A minibinder for a RimI-like acetylase

The target was the ribosomal protein S18 acetylase RimI-like enzyme from Bacillales.

Target sequence: MEQSFTIIQDIINEDFRATLAEPKDTEAVMALLTETAEWLRSQGSSQWSALLEGEDSHDTEGAIRRGDVFVFKKGGDVAGMVILMRKPSAWDSKLWGTRAHAKDGAVYLHRLAISRKHAKTGLGRSILDWATEGIQFEGKHTMRLDCGADNTTLNAFYARHGYTFVGDAEGYCTYEKSLGLNEC

Starting binder sequence: NSKELRERAFQLIDDGPFLSNTDRELQLDMVRDPETSDEEVARLVRELEAGLAAGKTRKGYPGDQ

Predicted starting complex, target first:
Amino acid sequence: MEQSFTIIQDIINEDFRATLAEPKDTEAVMALLTETAEWLRSQGSSQWSALLEGEDSHDTEGAIRRGDVFVFKKGGDVAGMVILMRKPSAWDSKLWGTRAHAKDGAVYLHRLAISRKHAKTGLGRSILDWATEGIQFEGKHTMRLDCGADNTTLNAFYARHGYTFVGDAEGYCTYEKSLGLNEC
Amino acid sequence: NSKELRERAFQLIDDGPFLSNTDRELQLDMVRDPETSDEEVARLVRELEAGLAAGKTRKGYPGDQ
Repeated sequence: MEQSFTIIQDIINEDFRATLAEPKDTEAVMALLTETAEWLRSQGSSQWSALLEGEDSHDTEGAIRRGDVFVFKKGGDVAGMVILMRKPSAWDSKLWGTRAHAKDGAVYLHRLAISRKHAKTGLGRSILDWATEGIQFEGKHTMRLDCGADNTTLNAFYARHGYTFVGDAEGYCTYEKSLGLNEC
Repeated sequence: NSKELRERAFQLIDDGPFLSNTDRELQLDMVRDPETSDEEVARLVRELEAGLAAGKTRKGYPGDQ
């Protein structure tokens, strides 16, 4: 009764088990996110350095406690993750304006991340598709996300994959896609 | 050629300082996908190069923090 979702597709790409992240998964999830930041630093980039200084963990750890984080495991390895928020964050409210509220019927997708070991294998796209087709959230009819407005190729990608452009704000484009329409 | 173009795109995505986690992972998969045309990849490369030249960063994207 308290679970507000049902995982329909618990295996993706033949090898990865999709599950709700539990508090015991926190270290592995944070390691996955930190791995990306450390890789960037090793390439001479200061991007994501705040994560290496520990400034991100509050939202991700909080998201795990709220039951908003899903992980994709192969063996004992967390190969990927995504945050699917059933309530808009302050960031979402900033981008979506009055469309974002507790009763908007939307799920907000953030922080899709793939371990470096599994990068460039199509897992990221499979997780994106899973978010709309492999899980059902009670009372939710719309998936929402945002991407950088200046990336016209990624914006066109979303349009081709069933997302509808809603608007732009703060340098980001907002997109939404209907959920639960694929009964076959 | 197509191979050199896609290798350039991968490097820009992997090394680029201004992509969100979601944007980065989806772009890597797009470039890998053979159905993504060379014209689309070339456009992406130009956009990433322009962003780097303009000094763009992911600084201030709270959803990824």

Nothing here was measured experimentally; all structures and effects on binding are computational predictions.

1. The first trial, E47->I in the binder's third helix, ranked worse than the starting design. The glutamate had rested against target T152 and hydrogen-bonded to it, including to its backbone. An isoleucine side chain cannot make such bonds, which may explain the setback, although the variant could not be placed reliably enough to read its contacts. The starting design remained the incumbent.

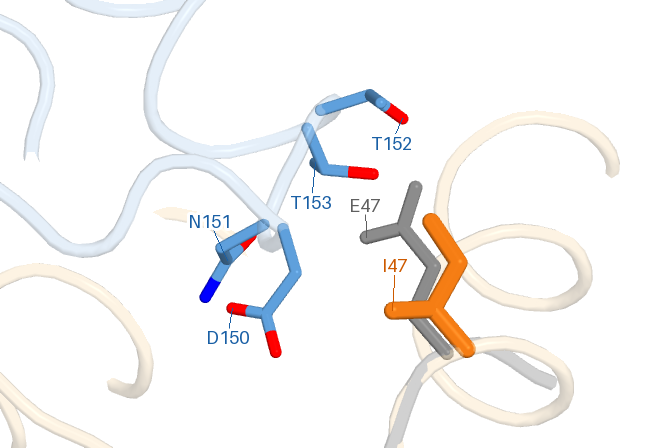
E47->I laid onto the earlier pose near target N151, T152 and T153, with the old side chain gray, the new one orange and target residues blue. Only one of the repeated predictions is pictured each time, with dashes for its possible hydrogen bonds; the discussion ignores those that don't recur across predictions.

2. D15->R, in the binder's first helix, ranked far better and became the incumbent. The aspartate had only brushed target Q43, and the arginine merely grazed Q43, G44 and S45. Nearby, binder D14 traded its salt bridge with target K120 for packing against W39 and Q43, while binder R24 gained contact with target L40. The charge reversal may therefore have acted indirectly, by resettling other residues.

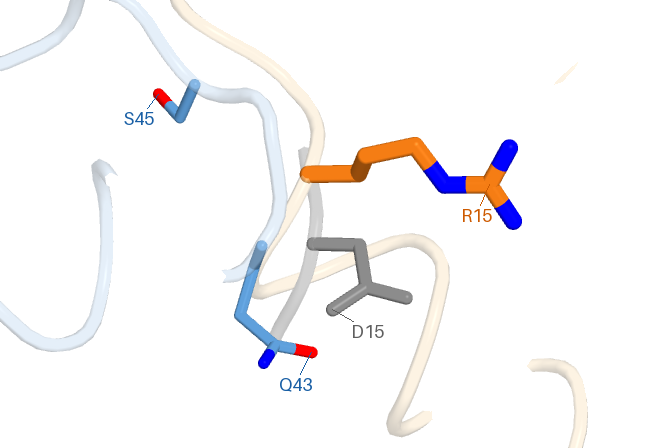
D15->R beside target Q43 and S45.

3. R32->P, in the binder's second helix, was predicted to be neutral and was not kept. The arginine had lain against target K120 and T121, whereas proline hardly reached K120. Proline usually disrupts helices, but its position near the end of this one may have limited the cost.

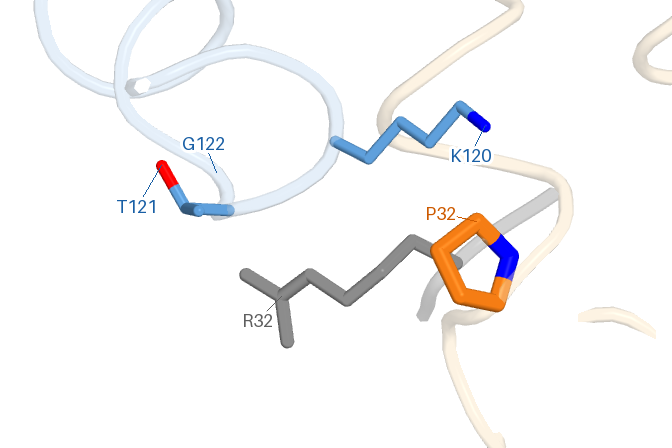
R32->P with target K120, T121 and G122.

4. Together, G16->A in a binder loop and M30->I in the second helix were expected to help, and both joined the incumbent. Position 16 still skimmed target S45 and Q47, and position 30 still sat against target T153 and F157, so the contacts offered no clear explanation. Alanine might have stiffened the loop, or isoleucine fitted more snugly, but neither substitution was tested alone.

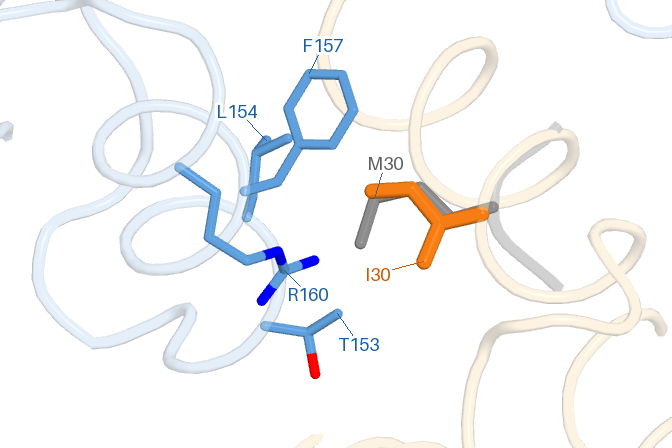
M30->I among target T153, L154, F157 and R160.

5. N21->D and R32->N, both in the second helix, ranked about level with the incumbent, which stayed. Binder N21 had touched target W48 and hydrogen-bonded to the L112 backbone; aspartate instead formed a salt bridge with target R111. Binder N32 preserved the contact with target K120 and added a hydrogen bond to its backbone. These exchanges may have roughly balanced.

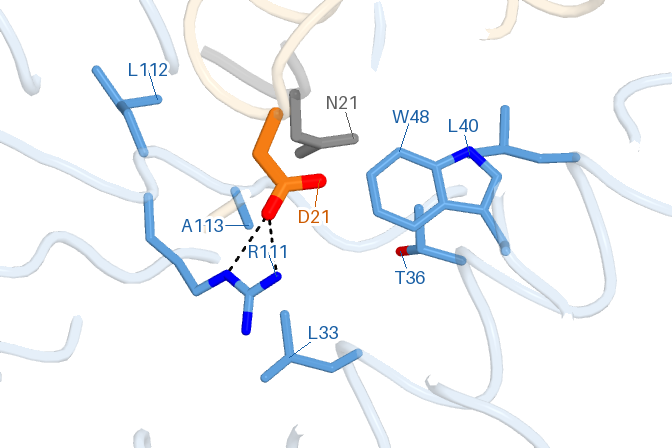
N21->D near target W48, R111, L112 and A113.

6. D64->H, in the binder's terminal loop, was expected neither to help nor to hurt. The aspartate had made only glancing contact with target Q47, W48 and S57, while histidine hydrogen-bonded to Q47. Such a bond in a presumably flexible tail may have been worth little, and the substitution was set aside.

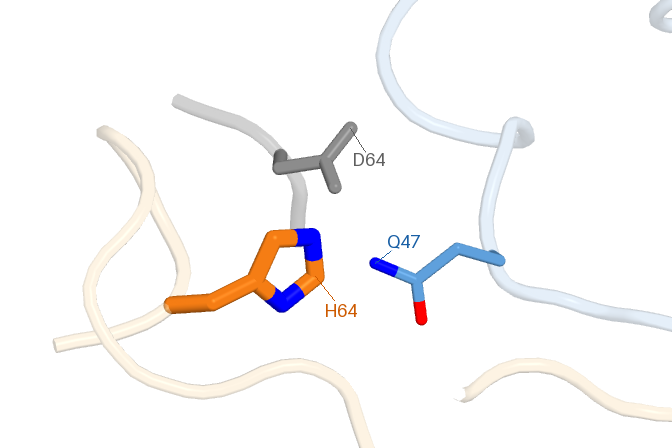
D64->H beside target Q47, with the old binder laid onto the new pose.

7. Y61->A, in the same loop, was predicted to be neutral. Alanine still contacted target W91, as tyrosine had, suggesting that the aromatic ring was dispensable in this design. Elsewhere, target R125 gained packing from binder L26 and D29 and a salt bridge with binder D33, which could have masked a small loss. The incumbent was unchanged.

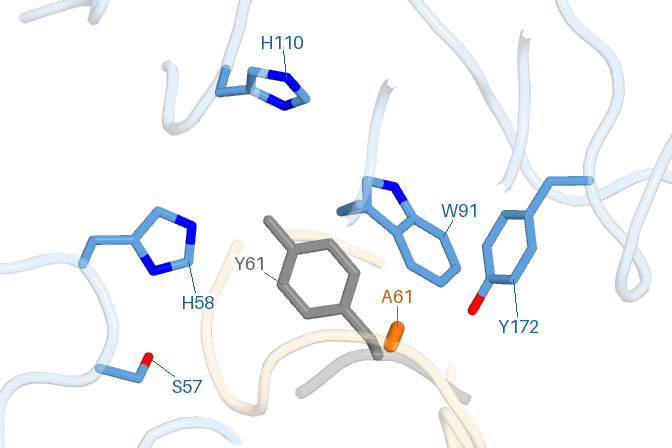
Y61->A with target W91, H110 and Y172.

8. With L44->Q in the third helix, the binder ranked about the same, and leucine was retained. It had only grazed target N151 and T153, whereas glutamine settled against T153. Binder Q27 also gained packing, but binder T22 and D23 lost hydrogen bonds to the target backbone at R111 and G148, respectively, perhaps cancelling any benefit.

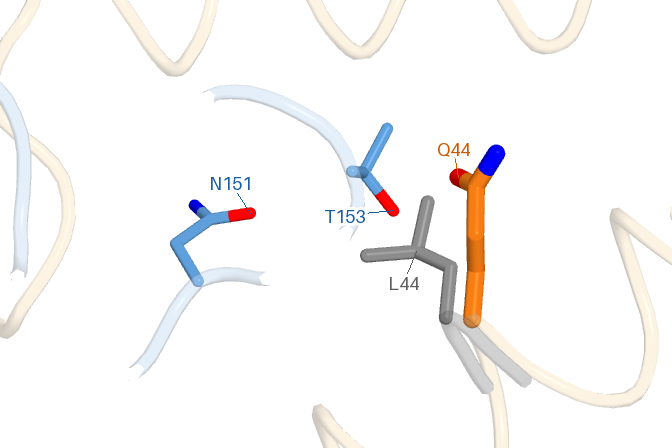
L44->Q beside target N151 and T153.

9. The pairing of R24->S in the second helix with G63->L in the terminal loop ranked far worse and was dropped. Binder R24 had leaned on target L40, despite lying near the like charge of target R116; serine held no lasting contact. Where glycine had skimmed the surface, leucine packed against target A50 and bonded through its backbone to R111. The binder shifted, losing hydrogen bonds to target Q47 and L112. Either substitution, or both, could have been responsible.

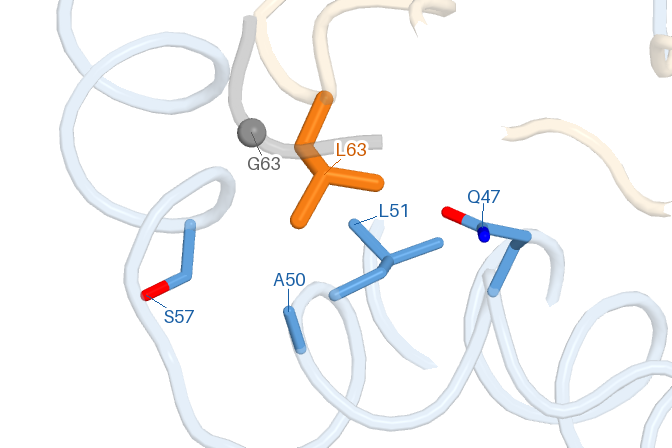
G63->L near target Q47, A50, L51 and S57.

10. R58->Y, in the terminal loop, was predicted to be beneficial and was carried forward. The arginine had hydrogen-bonded to target Y172, while tyrosine packed against it. The backbones of binder K59 and G60 now hydrogen-bonded to Y172, and binder Y61 reached target H110. Contact between the aromatic side chains plausibly positioned the loop for these further interactions.

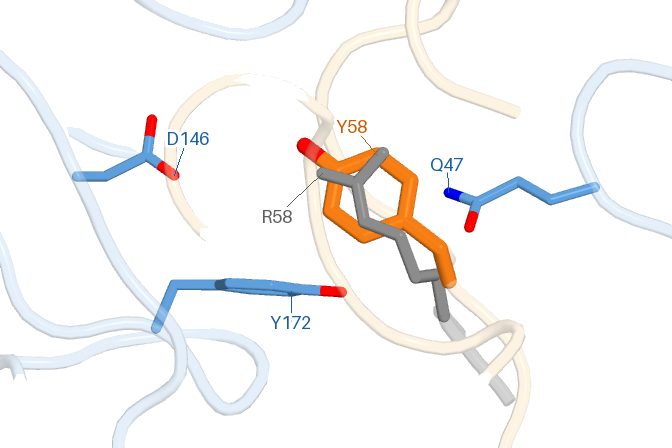
R58->Y with target Q47, D146 and Y172.

11. T22->Y, in the second helix, was expected to hurt badly. Threonine had hydrogen-bonded to the target backbone at R111 and L112. Tyrosine gave up those bonds, instead packing against target L109, L112 and Y158 and hydrogen-bonding to Y158. Binder D14 and L19 also lost their bonds to target W39 and Q47. The site apparently suited a small polar side chain better than a bulky ring, and the incumbent stood.

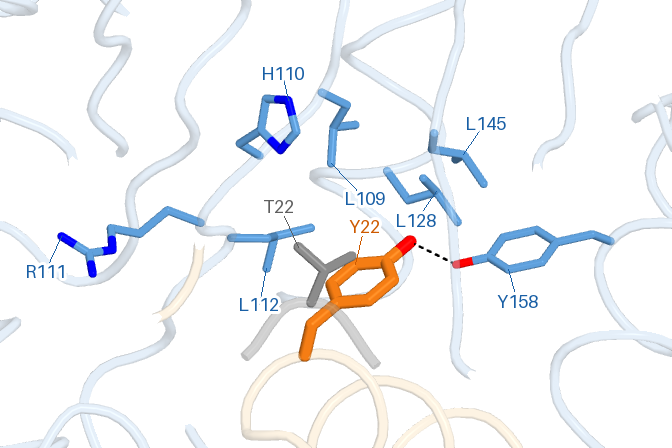
T22->Y among target L109, R111, L112 and Y158.

12. G63->Y, in the terminal loop, ranked worse and was not adopted. Tyrosine preserved the glycine's backbone hydrogen bonds to target W48 and R111 and added packing against target D59 and R111, while binder R43 lost touch with target T152. These contacts did not clearly explain the decline. Glycine may have allowed a loop shape that larger residues strain, an idea compatible with the earlier leucine variant.

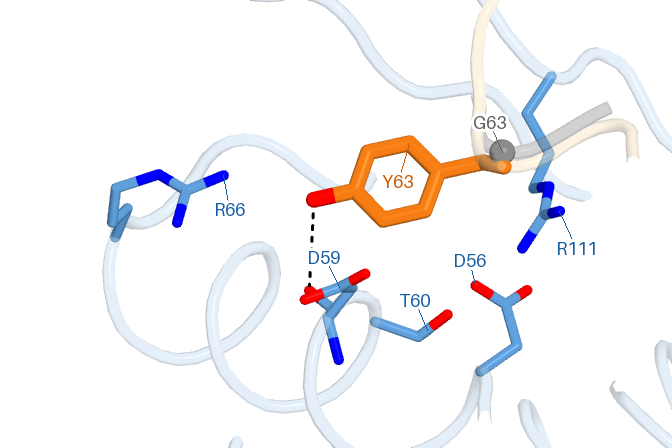
G63->Y near target D56, D59, T60 and R111.

13. R24->M, in the second helix, was predicted to be deleterious, so arginine stayed. Methionine kept the contact with target L40 and added W48. However, binder D14 lost its hydrogen bond to target W39 and its packing against Q43, and binder N21 switched its hydrogen bond from the target's L112 backbone to R111. Arginine may have supported the surrounding polar network, which had also been disturbed in the serine-containing variant.

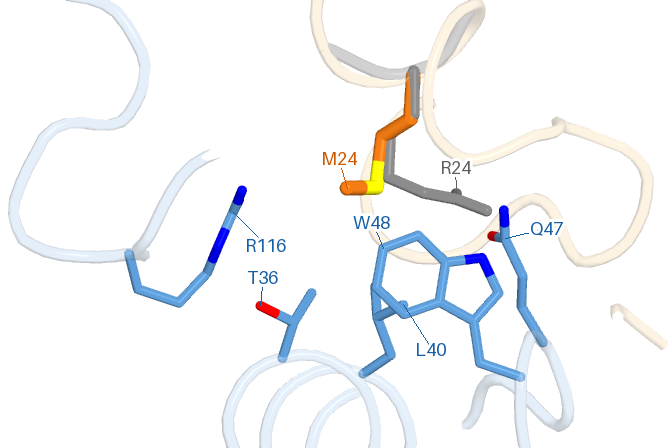
R24->M with target L40, W48 and R116.

14. E25->Y, also in the second helix, ranked on a par with the incumbent and did not replace it. Glutamate had packed against target L112 and I114 and formed a salt bridge with R116. Tyrosine lay against target A113, I114 and A119, hydrogen-bonding to T36 and the I114 backbone. Binder D14 took over the salt bridge while losing its bond to target W39, so gains and losses seemed to offset each other.

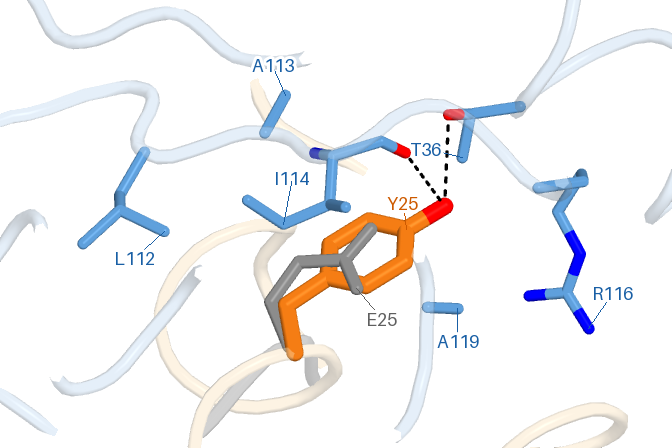
E25->Y among target T36, I114, R116 and A119.

15. D14->E, in the first helix, was predicted to be neutral, leaving the incumbent in place. Both side chains rested against target W39 and Q43. The longer glutamate exchanged the hydrogen bond to W39 for a salt bridge with target K120, apparently an even trade.

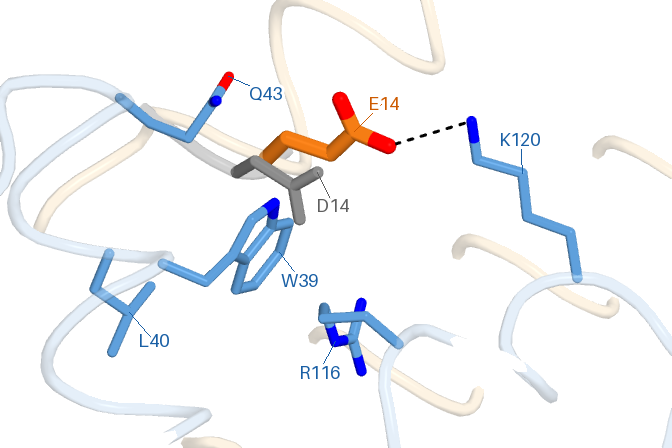
D14->E beside target W39, Q43 and K120.

The best design overall was the incumbent from trial 10, carrying D15->R, G16->A, M30->I and R58->Y. It ranked far better than the start, and its interface was predicted with confidence.

Final binder sequence: NSKELRERAFQLIDRAPFLSNTDRELQLDIVRDPETSDEEVARLVRELEAGLAAGKTYKGYPGDQ

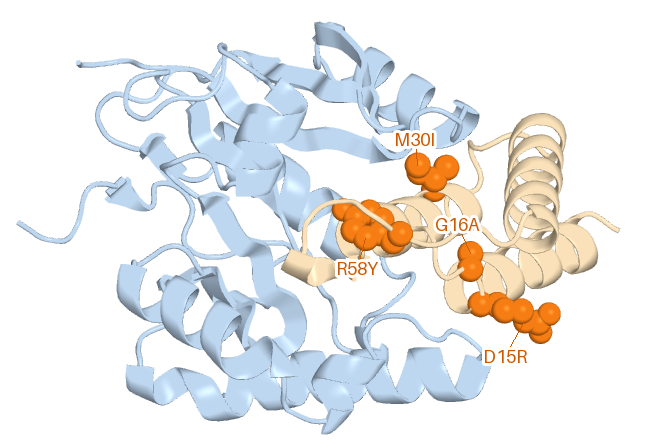
The whole final complex, with the target pale blue, the binder pale orange and the side chains that differ from the start as orange spheres.

The predictions favored an interface centered on the binder's second helix. There, small polar T22 and acidic D23 and D29 hydrogen-bonded to the target backbone, and arginine was the preferred residue at 24, beside target L40. Hydrophobic binder L26 met target L128, L154 and Y158, while binder I30 met T153 and F157. Binder positions 23, 26 and 29 were never varied, so their importance was inferred from contacts alone.

Around that helix, the predictions favored arginine over aspartate at binder position 15, alanine at 16 together with isoleucine at 30, a hydrogen-bonding glutamate at 47 for target T152, tyrosine at 58 against target Y172, and glycine at 63. Either acidic residue served at 14, and binder positions 21, 25, 32, 44, 61 and 64 tolerated the substitutions tried. The changes to avoid were added bulk at 22 or 63 and hydrophobic replacements for the charged residues at 24 or 47. Extra packing alone did not assure better predicted binding, particularly when it came at the expense of hydrogen bonds to the target backbone.